The target is an HD-GYP domain-containing protein from Gammaproteobacteria, possibly just one domain of it. The site is a mostly helical surface where hydrophobic side chains lie among charged residues and loops, and our binder is a 63-residue miniprotein with three helices. Every structure and every effect on binding described here is computed, not measured.

Target sequence: MVMAWFVEAKDPYTGGHLWRVSRYANLVARAGGLPDADIARVTLGGFLHDLGKVAIPDAILNKAGKLDDNEFTLIQTHPAAGGRMLAGHPLGHLVAAAVELHHERPDGRGYPYGLTASMIPTDAAIIGVCDAFDAMTSLRAYRKPMPLDKVLNILRAESGRQFSQFWCNHLLALAEEGVLDAIMGHSDNGIPLHTCPHCGPTVLQQSDDKPGDLLACSVCHSEMRLCEEDHQLRVKPTGKKAPVAAWQPKADNLLIKRMIEESITHIPLEQLIRFARG

Starting binder: MHLTPIQAMLLGMLLMEEAPEKGLSDEEVEAIIREIYKEQGDEDMLRSMLVLYRLYREEVRRR

Predicted starting complex, target first:
Amino acid sequence: MVMAWFVEAKDPYTGGHLWRVSRYANLVARAGGLPDADIARVTLGGFLHDLGKVAIPDAILNKAGKLDDNEFTLIQTHPAAGGRMLAGHPLGHLVAAAVELHHERPDGRGYPYGLTASMIPTDAAIIGVCDAFDAMTSLRAYRKPMPLDKVLNILRAESGRQFSQFWCNHLLALAEEGVLDAIMGHSDNGIPLHTCPHCGPTVLQQSDDKPGDLLACSVCHSEMRLCEEDHQLRVKPTGKKAPVAAWQPKADNLLIKRMIEESITHIPLEQLIRFARG
Amino acid sequence: MHLTPIQAMLLGMLLMEEAPEKGLSDEEVEAIIREIYKEQGDEDMLRSMLVLYRLYREEVRRR
């Protein structure tokens, strides 16, 4: 249940980044000759790989300019955050590699662990190249898609360095054949932010937070109190540091539930169950 | 039934999680997955979702 609720927090119901990466991963895994079980696993992994981004502020994810070191460090937390969100779920072990390791690089310069080629699981290697391809070929809020020939040249230059050579070459072949043309393009959305006095828009409010509740800055970890002033919500520093549990990324279950319900409101599950039973 | 690809994936995952509590047989779940994907036109995704359900079912039984 928790896994299904997380998917839409970062990718609205209109066919965005997560769906495209899952489709690319399906096609790449099939072209590389994987069995059906592995293809299904990496397809789900593609859909869930960015799950931990639900806790990353949109102001950082969508920043038009260069990220500072603190902002980049915060973005790098999403693989581990995604892994924690999947802990205890029956599907969690199936997608853990894709979620936790899709930023590892064969040259050992990736994150979070700096794994080298032989240590990177297949699903992570596939998702890594598919994710980068989608990022370069998609329209974002402030970034135009690159021309496909430029994207392919970057992939060729980074084959065996940033990307698995084997899986990168399969994606290249599919792209050159025009197989991927029907899938390309869409953008991400995010979670409401409040301003930390020192760090900027880094204080997450979840949908079940109320005036009087304690929040935290995701960067400096300052404790913040949510207040209502003039019918607007604001945060005020308390002068303390928040505990680790208060500033670690968390899913907003209420927002996720609402987004899922809006996405499937036309066909309730009970109607489909009645259909199947006759 | 007109679902976007994302809506179909979300509904399929919701179905897999709710099926034990609602007392659905494997045949019933697979029939619903086929109905969800009826108009998608993507046989590779349908096949992957049916395989994913079998993997999920096996993992739940292991626990």
């Amino acid at each position: 249940m928790v896994m299904a609720w997380f998917v839409e927090a970062k990718d609205p119901y209109t066919g965005g980044h997560l769906w495209r990466v899952s489709r690319y991963a399906n096609l790449v895994a099939r072209a590389g000759g994987l069995p059906d079980a592995d293809i299904a696993r990496v397809t789900l992994g593609g859909f869930l790989h960015d799950l931990g981004k639900v806790a990353i502020p949109d102001a950082i994810l969508n920043k038009a300019g260069k990220l500072d070191d603190n902002e980049f460090t915060l973005i790098q937390t999403h693989p581990a955050a995604g892994g924690r969100m999947l802990a205890g779920h029956p599907l969690g072990h199936l997608v853990a590699a894709a979620v936790e390791l899709h930023h590892e690089r064969p040259d050992g310069r990736g994150y979070p662990y700096g794994l080298t080629a032989s240590m990177i699981p297949t699903d992570a290697a596939i998702i890594g190249v598919c994710d980068a391809f989608d990022a370069m070929t998609s329209l974002r809020a402030y970034r135009k898609p690159m021309p496909l020939d430029k994207v392919l040249n970057i992939l060729r230059a980074e084959s065996g360095r940033q990307f698995s050579q084997f899986w990168c070459n399969h994606l290249l072949a599919l792209a050159e054949e025009g197989v991927l043309d029907a899938i390309m393009g869409h953008s991400d959305n995010g979670i409401p932010l409040h301003t930390c006095p020192h760090c900027g828009p880094t204080v997450l409010q979840q949908s079940d937070d109320k005036p009087g509740d304690l929040l935290a800055c995701s960067v400096c970890h300052s404790e913040m109190r949510l207040c209502e002033e003039d019918h607007q919500l604001r945060v005020k520093p308390t002068g303390k540091k928040a505990p680790v549990a208060a500033w670690q990324p968390k899913a907003d279950n209420l927002l996720i539930k609402r987004m899922i319900e809006e996405s499937i409101t036309h066909i309730p599950l009970e109607q489909l169950i009645r259909f199947a039973r006759g | 039934m007109h679902l976007t690809p994302i809506q179909a994936m979300l509904l399929g995952m919701l179905l897999m999680e709710e099926a034990p509590e609602k007392g659905l047989s494997d045949e019933e779940v697979e029939a619903i997955i086929r109905e969800i994907y009826k108009e998608q036109g993507d046989e590779d995704m349908l096949r992957s979702m049916l395989v994913l359900y079998r993997l999920y079912r096996e993992e739940v039984r292991r626990r």

Each mutant is made from the best design so far, the baseline, and compared with it. All swaps are in the binder.

What happens if we make Met13Leu in the first helix? The result is a large predicted gain, and this mutant becomes the baseline. Methionine rests against target Phe47, whereas leucine reaches both Phe47 and Leu44. Its branched, less flexible side chain probably fits this hydrophobic patch better, even though binder Ile6 loses touch with target Phe47, and binder Glu18 with target Leu269.

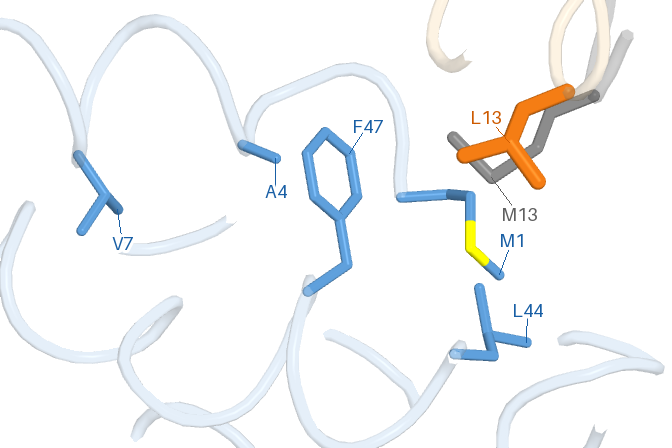
Met13Leu near target Leu44 and Phe47, with the old side chain gray, the new one orange and target residues blue. In every panel, a dashed line is a polar contact in that particular model; the text goes by what most predictions agree on, which may be fewer bonds.

How does Val51Thr, in the third helix, fare? Predicted binding is about the same, so valine stays. Valine touches target Asp36, Ala37 and Ala40, and threonine keeps Asp36 and Ala40. The two side chains have nearly the same shape, which may be why the added hydroxyl matters little.

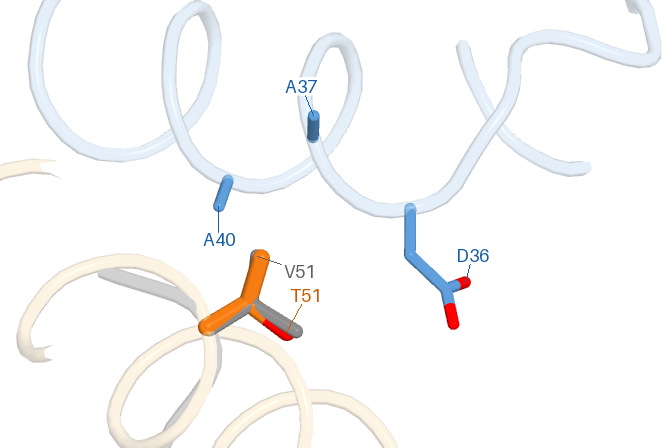
Val51Thr beside target Asp36, Ala37 and Ala40.

What would you expect from a charge reversal in the first helix, Glu17Lys? It is predicted to weaken binding greatly, and we keep glutamate. Glu17 makes a hydrogen bond to target His89, but the mutant cannot be placed reliably on the target, so its contacts are unknown. One plausible reading is that a positive charge sits badly near target Lys257.

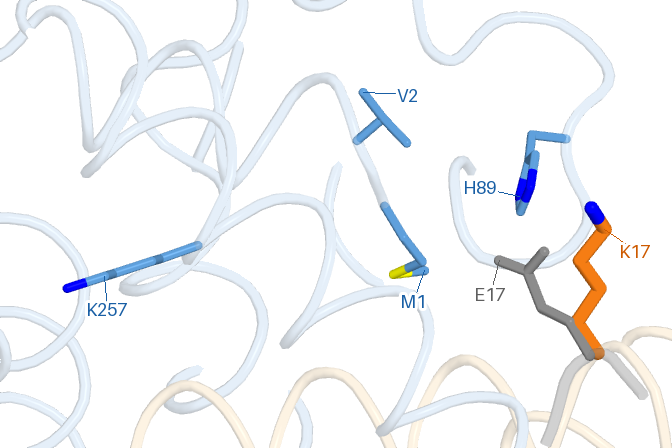
Glu17Lys with target Met1, His89 and Lys257.

And Met45His, in the third helix? This swap is predicted to destabilize the complex severely and is dropped. Methionine lies against target Arg23 and Thr43. With histidine, no trustworthy arrangement of the complex emerges, so we can only infer that a rigid, polar ring is a poor substitute for a flexible, nonpolar chain here.

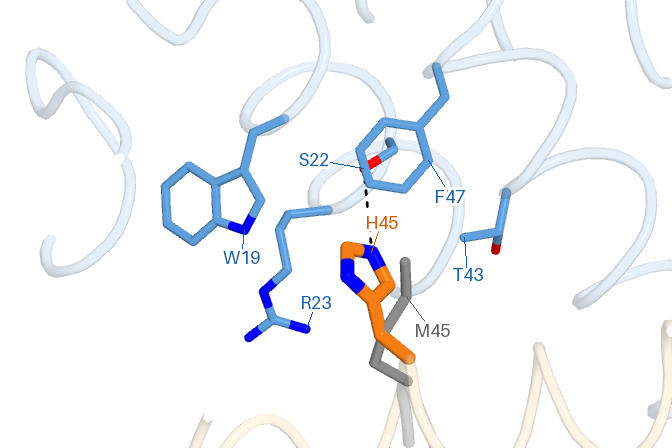
Met45His among target Trp19, Arg23, Thr43 and Phe47.

What if Leu10Met in the first helix comes together with Leu52Phe in the third? The pair is predicted to strengthen binding, and both enter the baseline. Position 10 touches target Trp5 and Phe47 before and after. At position 52, leucine meets only target Leu44, while phenylalanine also reaches Ala40, Arg41, Leu91, Leu94 and Val95.

Nearby, binder Met49 picks up target Leu44 and binder Leu55 picks up target Leu94, although Glu17 gives up its hydrogen bond to target His89. The ring seems to fill a largely hydrophobic hollow between target helices, but neither swap is tested alone, so the credit belongs to the pair.

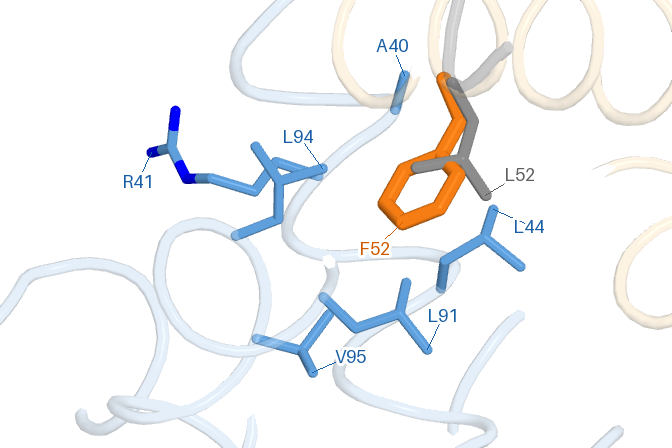
Leu52Phe with target Ala40, Arg41, Leu44, Leu91, Leu94 and Val95.

What does Ile6Ser do near the start of the first helix? It is predicted to boost binding and is carried forward. Isoleucine leans on target Glu8, Trp19 and Asp188; serine instead forms hydrogen bonds with Asp188, including one through backbone. A small hydroxyl group likely suits these acidic neighbours better than a hydrocarbon does. Elsewhere, binder Gln7 and Met9 gain target Ile264 and Trp19 respectively, and binder Leu14 trades target Leu269 for Lys257.

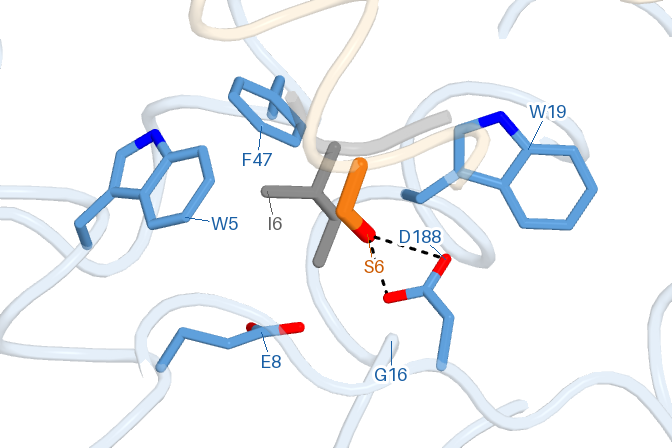
Ile6Ser near target Glu8, Trp19 and Asp188.

How about Glu18Leu, further along that helix? Predicted binding hardly moves, and the baseline stands. Glutamate forms a salt bridge with target Lys257 and touches Leu269, whereas leucine settles against Ile260. The new hydrophobic contact, along with a restored hydrogen bond from binder Glu17 to target His89, may offset the lost charge pair.

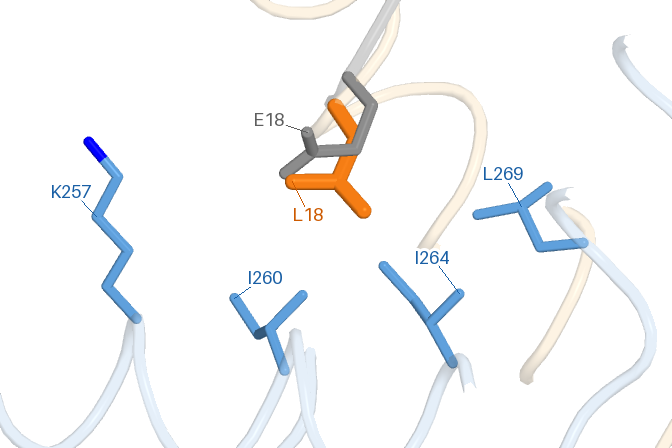
Glu18Leu beside target Lys257, Ile260 and Leu269.

Does it matter if Asp44Asn turns an acid into an amide in the third helix? It brings a predicted loss, so aspartate remains. Asp44 lies against target Arg30 and forms a salt bridge with it, while asparagine only grazes Arg30 and Asn26. Since the size is almost unchanged, the missing charge is the likely cause.

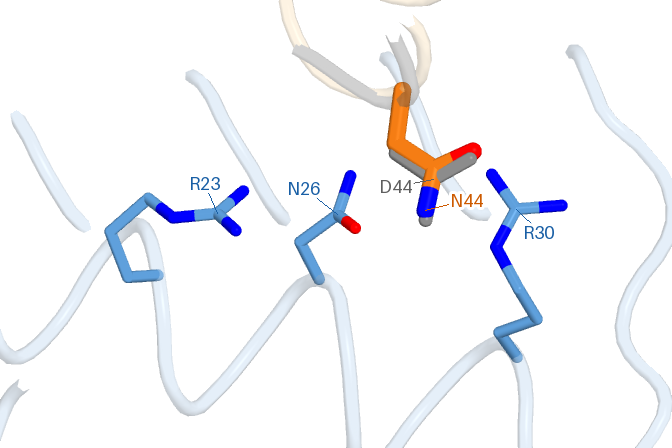
Asp44Asn with target Arg23, Asn26 and Arg30.

What follows from Lys22Trp at the end of the first helix? The complex is predicted to be about as stable as before, and lysine is retained. Lysine pairs with target Glu270, touches Ile273 and makes a backbone hydrogen bond to Arg277. Tryptophan exchanges all this for contact with target Leu269. Its broad nonpolar face may compensate, though the contacts alone do not explain so even a result.

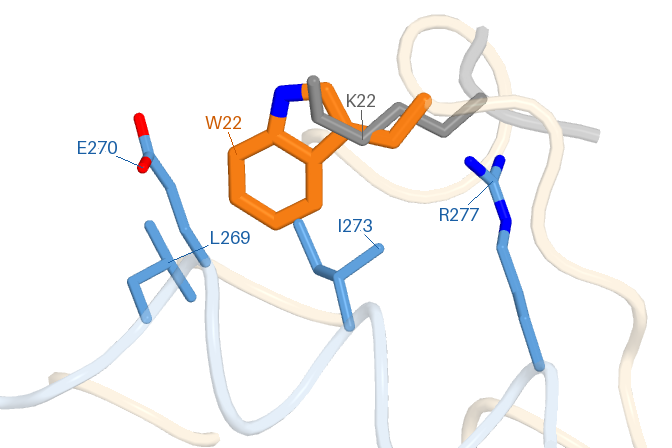
Lys22Trp near target Leu269, Glu270, Ile273 and Arg277.

And if Leu24Arg puts a charge in the loop that follows? There is no appreciable predicted change, and the swap is left behind. Leucine sits against target Ile273, which arginine merely brushes. That contact may contribute little, or the hydrogen bond regained between binder Glu17 and target His89 may make up for it.

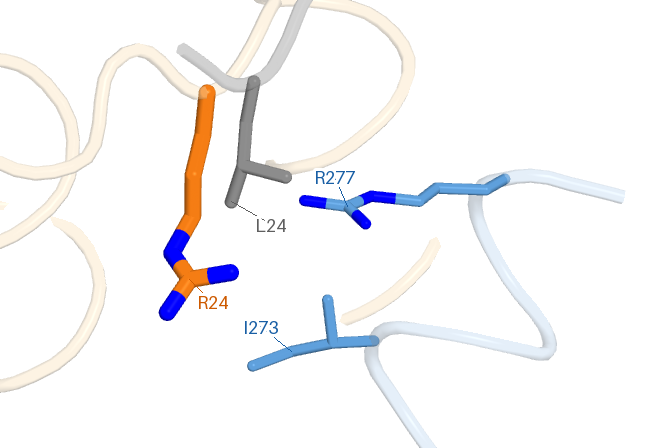
Leu24Arg beside target Ile273 and Arg277.

Where do Gln7Glu in the first helix and Ser48Asn in the third take us? Together they are predicted to diminish binding, and neither is kept. Gln7 nestles against target Trp5 and Ile264, while glutamate only skims Trp5, Gly190 and Ile191. Asn48 preserves serine's hydrogen bond to target Asn26 and its contacts with Ala40 and Thr43, and adds a hydrogen bond to Thr43.

Binder Glu18 also loses its salt bridge to target Lys257. Looser packing along the first helix could be responsible, but we cannot separate the swaps. Notice that an extra hydrogen bond does not guarantee a predicted gain.

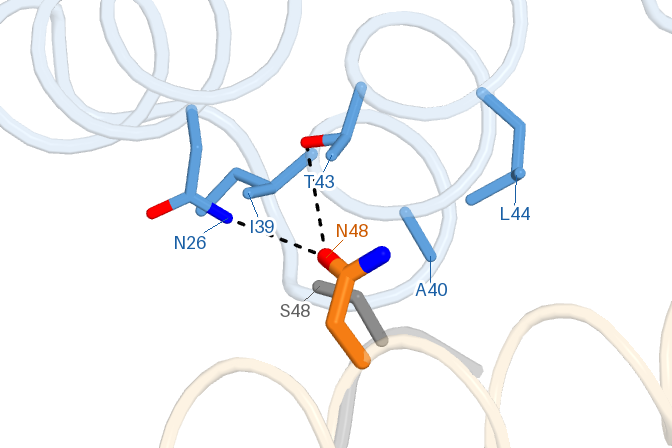
Ser48Asn with target Asn26, Ala40 and Thr43.

What about Met45Ile with Glu59Asp, both in the third helix? This mutant is predicted to destabilize the complex, so the baseline holds. Isoleucine keeps methionine's contacts with target Arg23 and Asn26 but misses Thr43. Glu59 lies along target Pro90, His93 and Leu94, whereas aspartate scarcely reaches Pro90 and His93. Both swaps preserve the general chemistry while shortening the side chain, so lost reach at either position could account for the result.

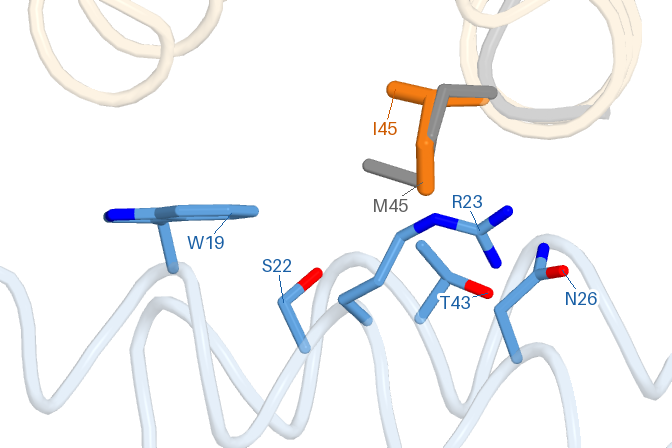
Met45Ile near target Arg23, Asn26 and Thr43.

How does the binder respond to Met1Gln at its amino terminus? Predicted binding stays level, and methionine is kept. It touches target Ile267, while glutamine finds no lasting partner. Chain ends are often mobile, which may explain why this contact seems dispensable.

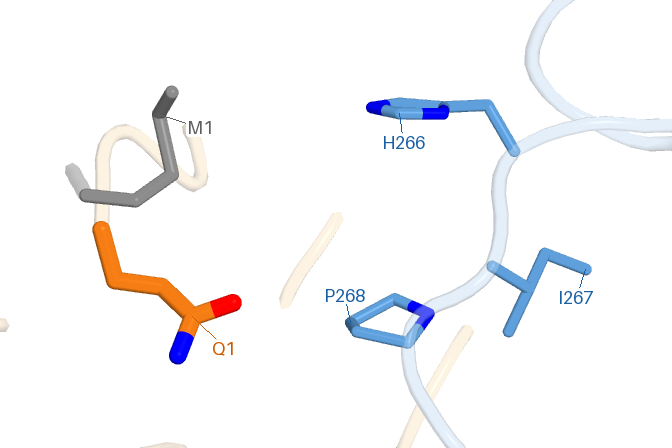
Met1Gln beside target His266, Ile267 and Pro268.

What would you guess for Leu14His, back in the first helix? It leaves predicted binding essentially unchanged and is not adopted. Leucine lies against target Lys257 and Glu261; histidine makes only glancing contact with Leu269. Binder Glu17 regains its hydrogen bond to target His89 as binder Glu18 loses its salt bridge to target Lys257, so these shifts may roughly cancel.

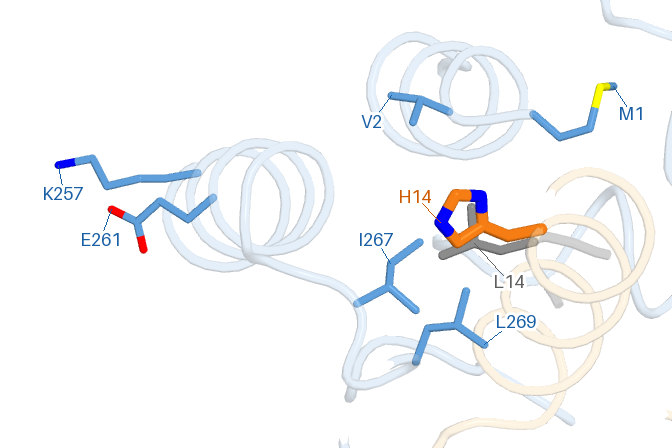
Leu14His with target Lys257, Glu261 and Leu269.

The best design overall carries Ile6Ser, Leu10Met, Met13Leu and Leu52Phe. It shows a large predicted gain over the start, and its interface is modelled with confidence.

Its sequence: MHLTPSQAMMLGLLLMEEAPEKGLSDEEVEAIIREIYKEQGDEDMLRSMLVFYRLYREEVRRR

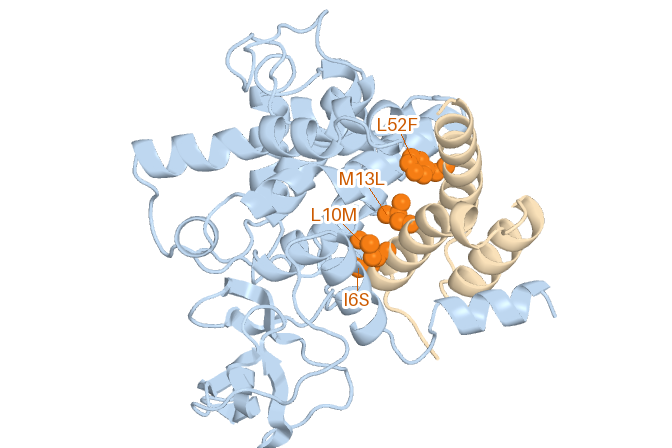
The whole final complex, with the target pale blue, the binder pale orange and the side chains that differ from the start as orange spheres.

So what does this target want from a binder? The predictions favor a well-fitted hydrophobic centre, with binder Leu13 against target Leu44, Phe47 and Leu48. They also favor, as a pair, binder Met10 by target Trp5 and Phe47 and the aromatic Phe52 reaching target Leu91, Leu94 and Val95. Around that centre, they prefer a small hydrogen-bonding side chain at binder position 6 for target Asp188, an acid at 44 for target Arg30, and a flexible methionine at 45. Glutamate suits position 17, where it forms a salt bridge with target Lys257 in the final model.

Binder positions 1, 14, 18, 22, 24 and 51 each tolerate the one alternative tried, without predicted benefit. The predictions argue against lysine at 17, histidine at 45 and a neutral amide at 44, and against combining Gln7Glu with Ser48Asn or shortening the side chains at 45 and 59 together.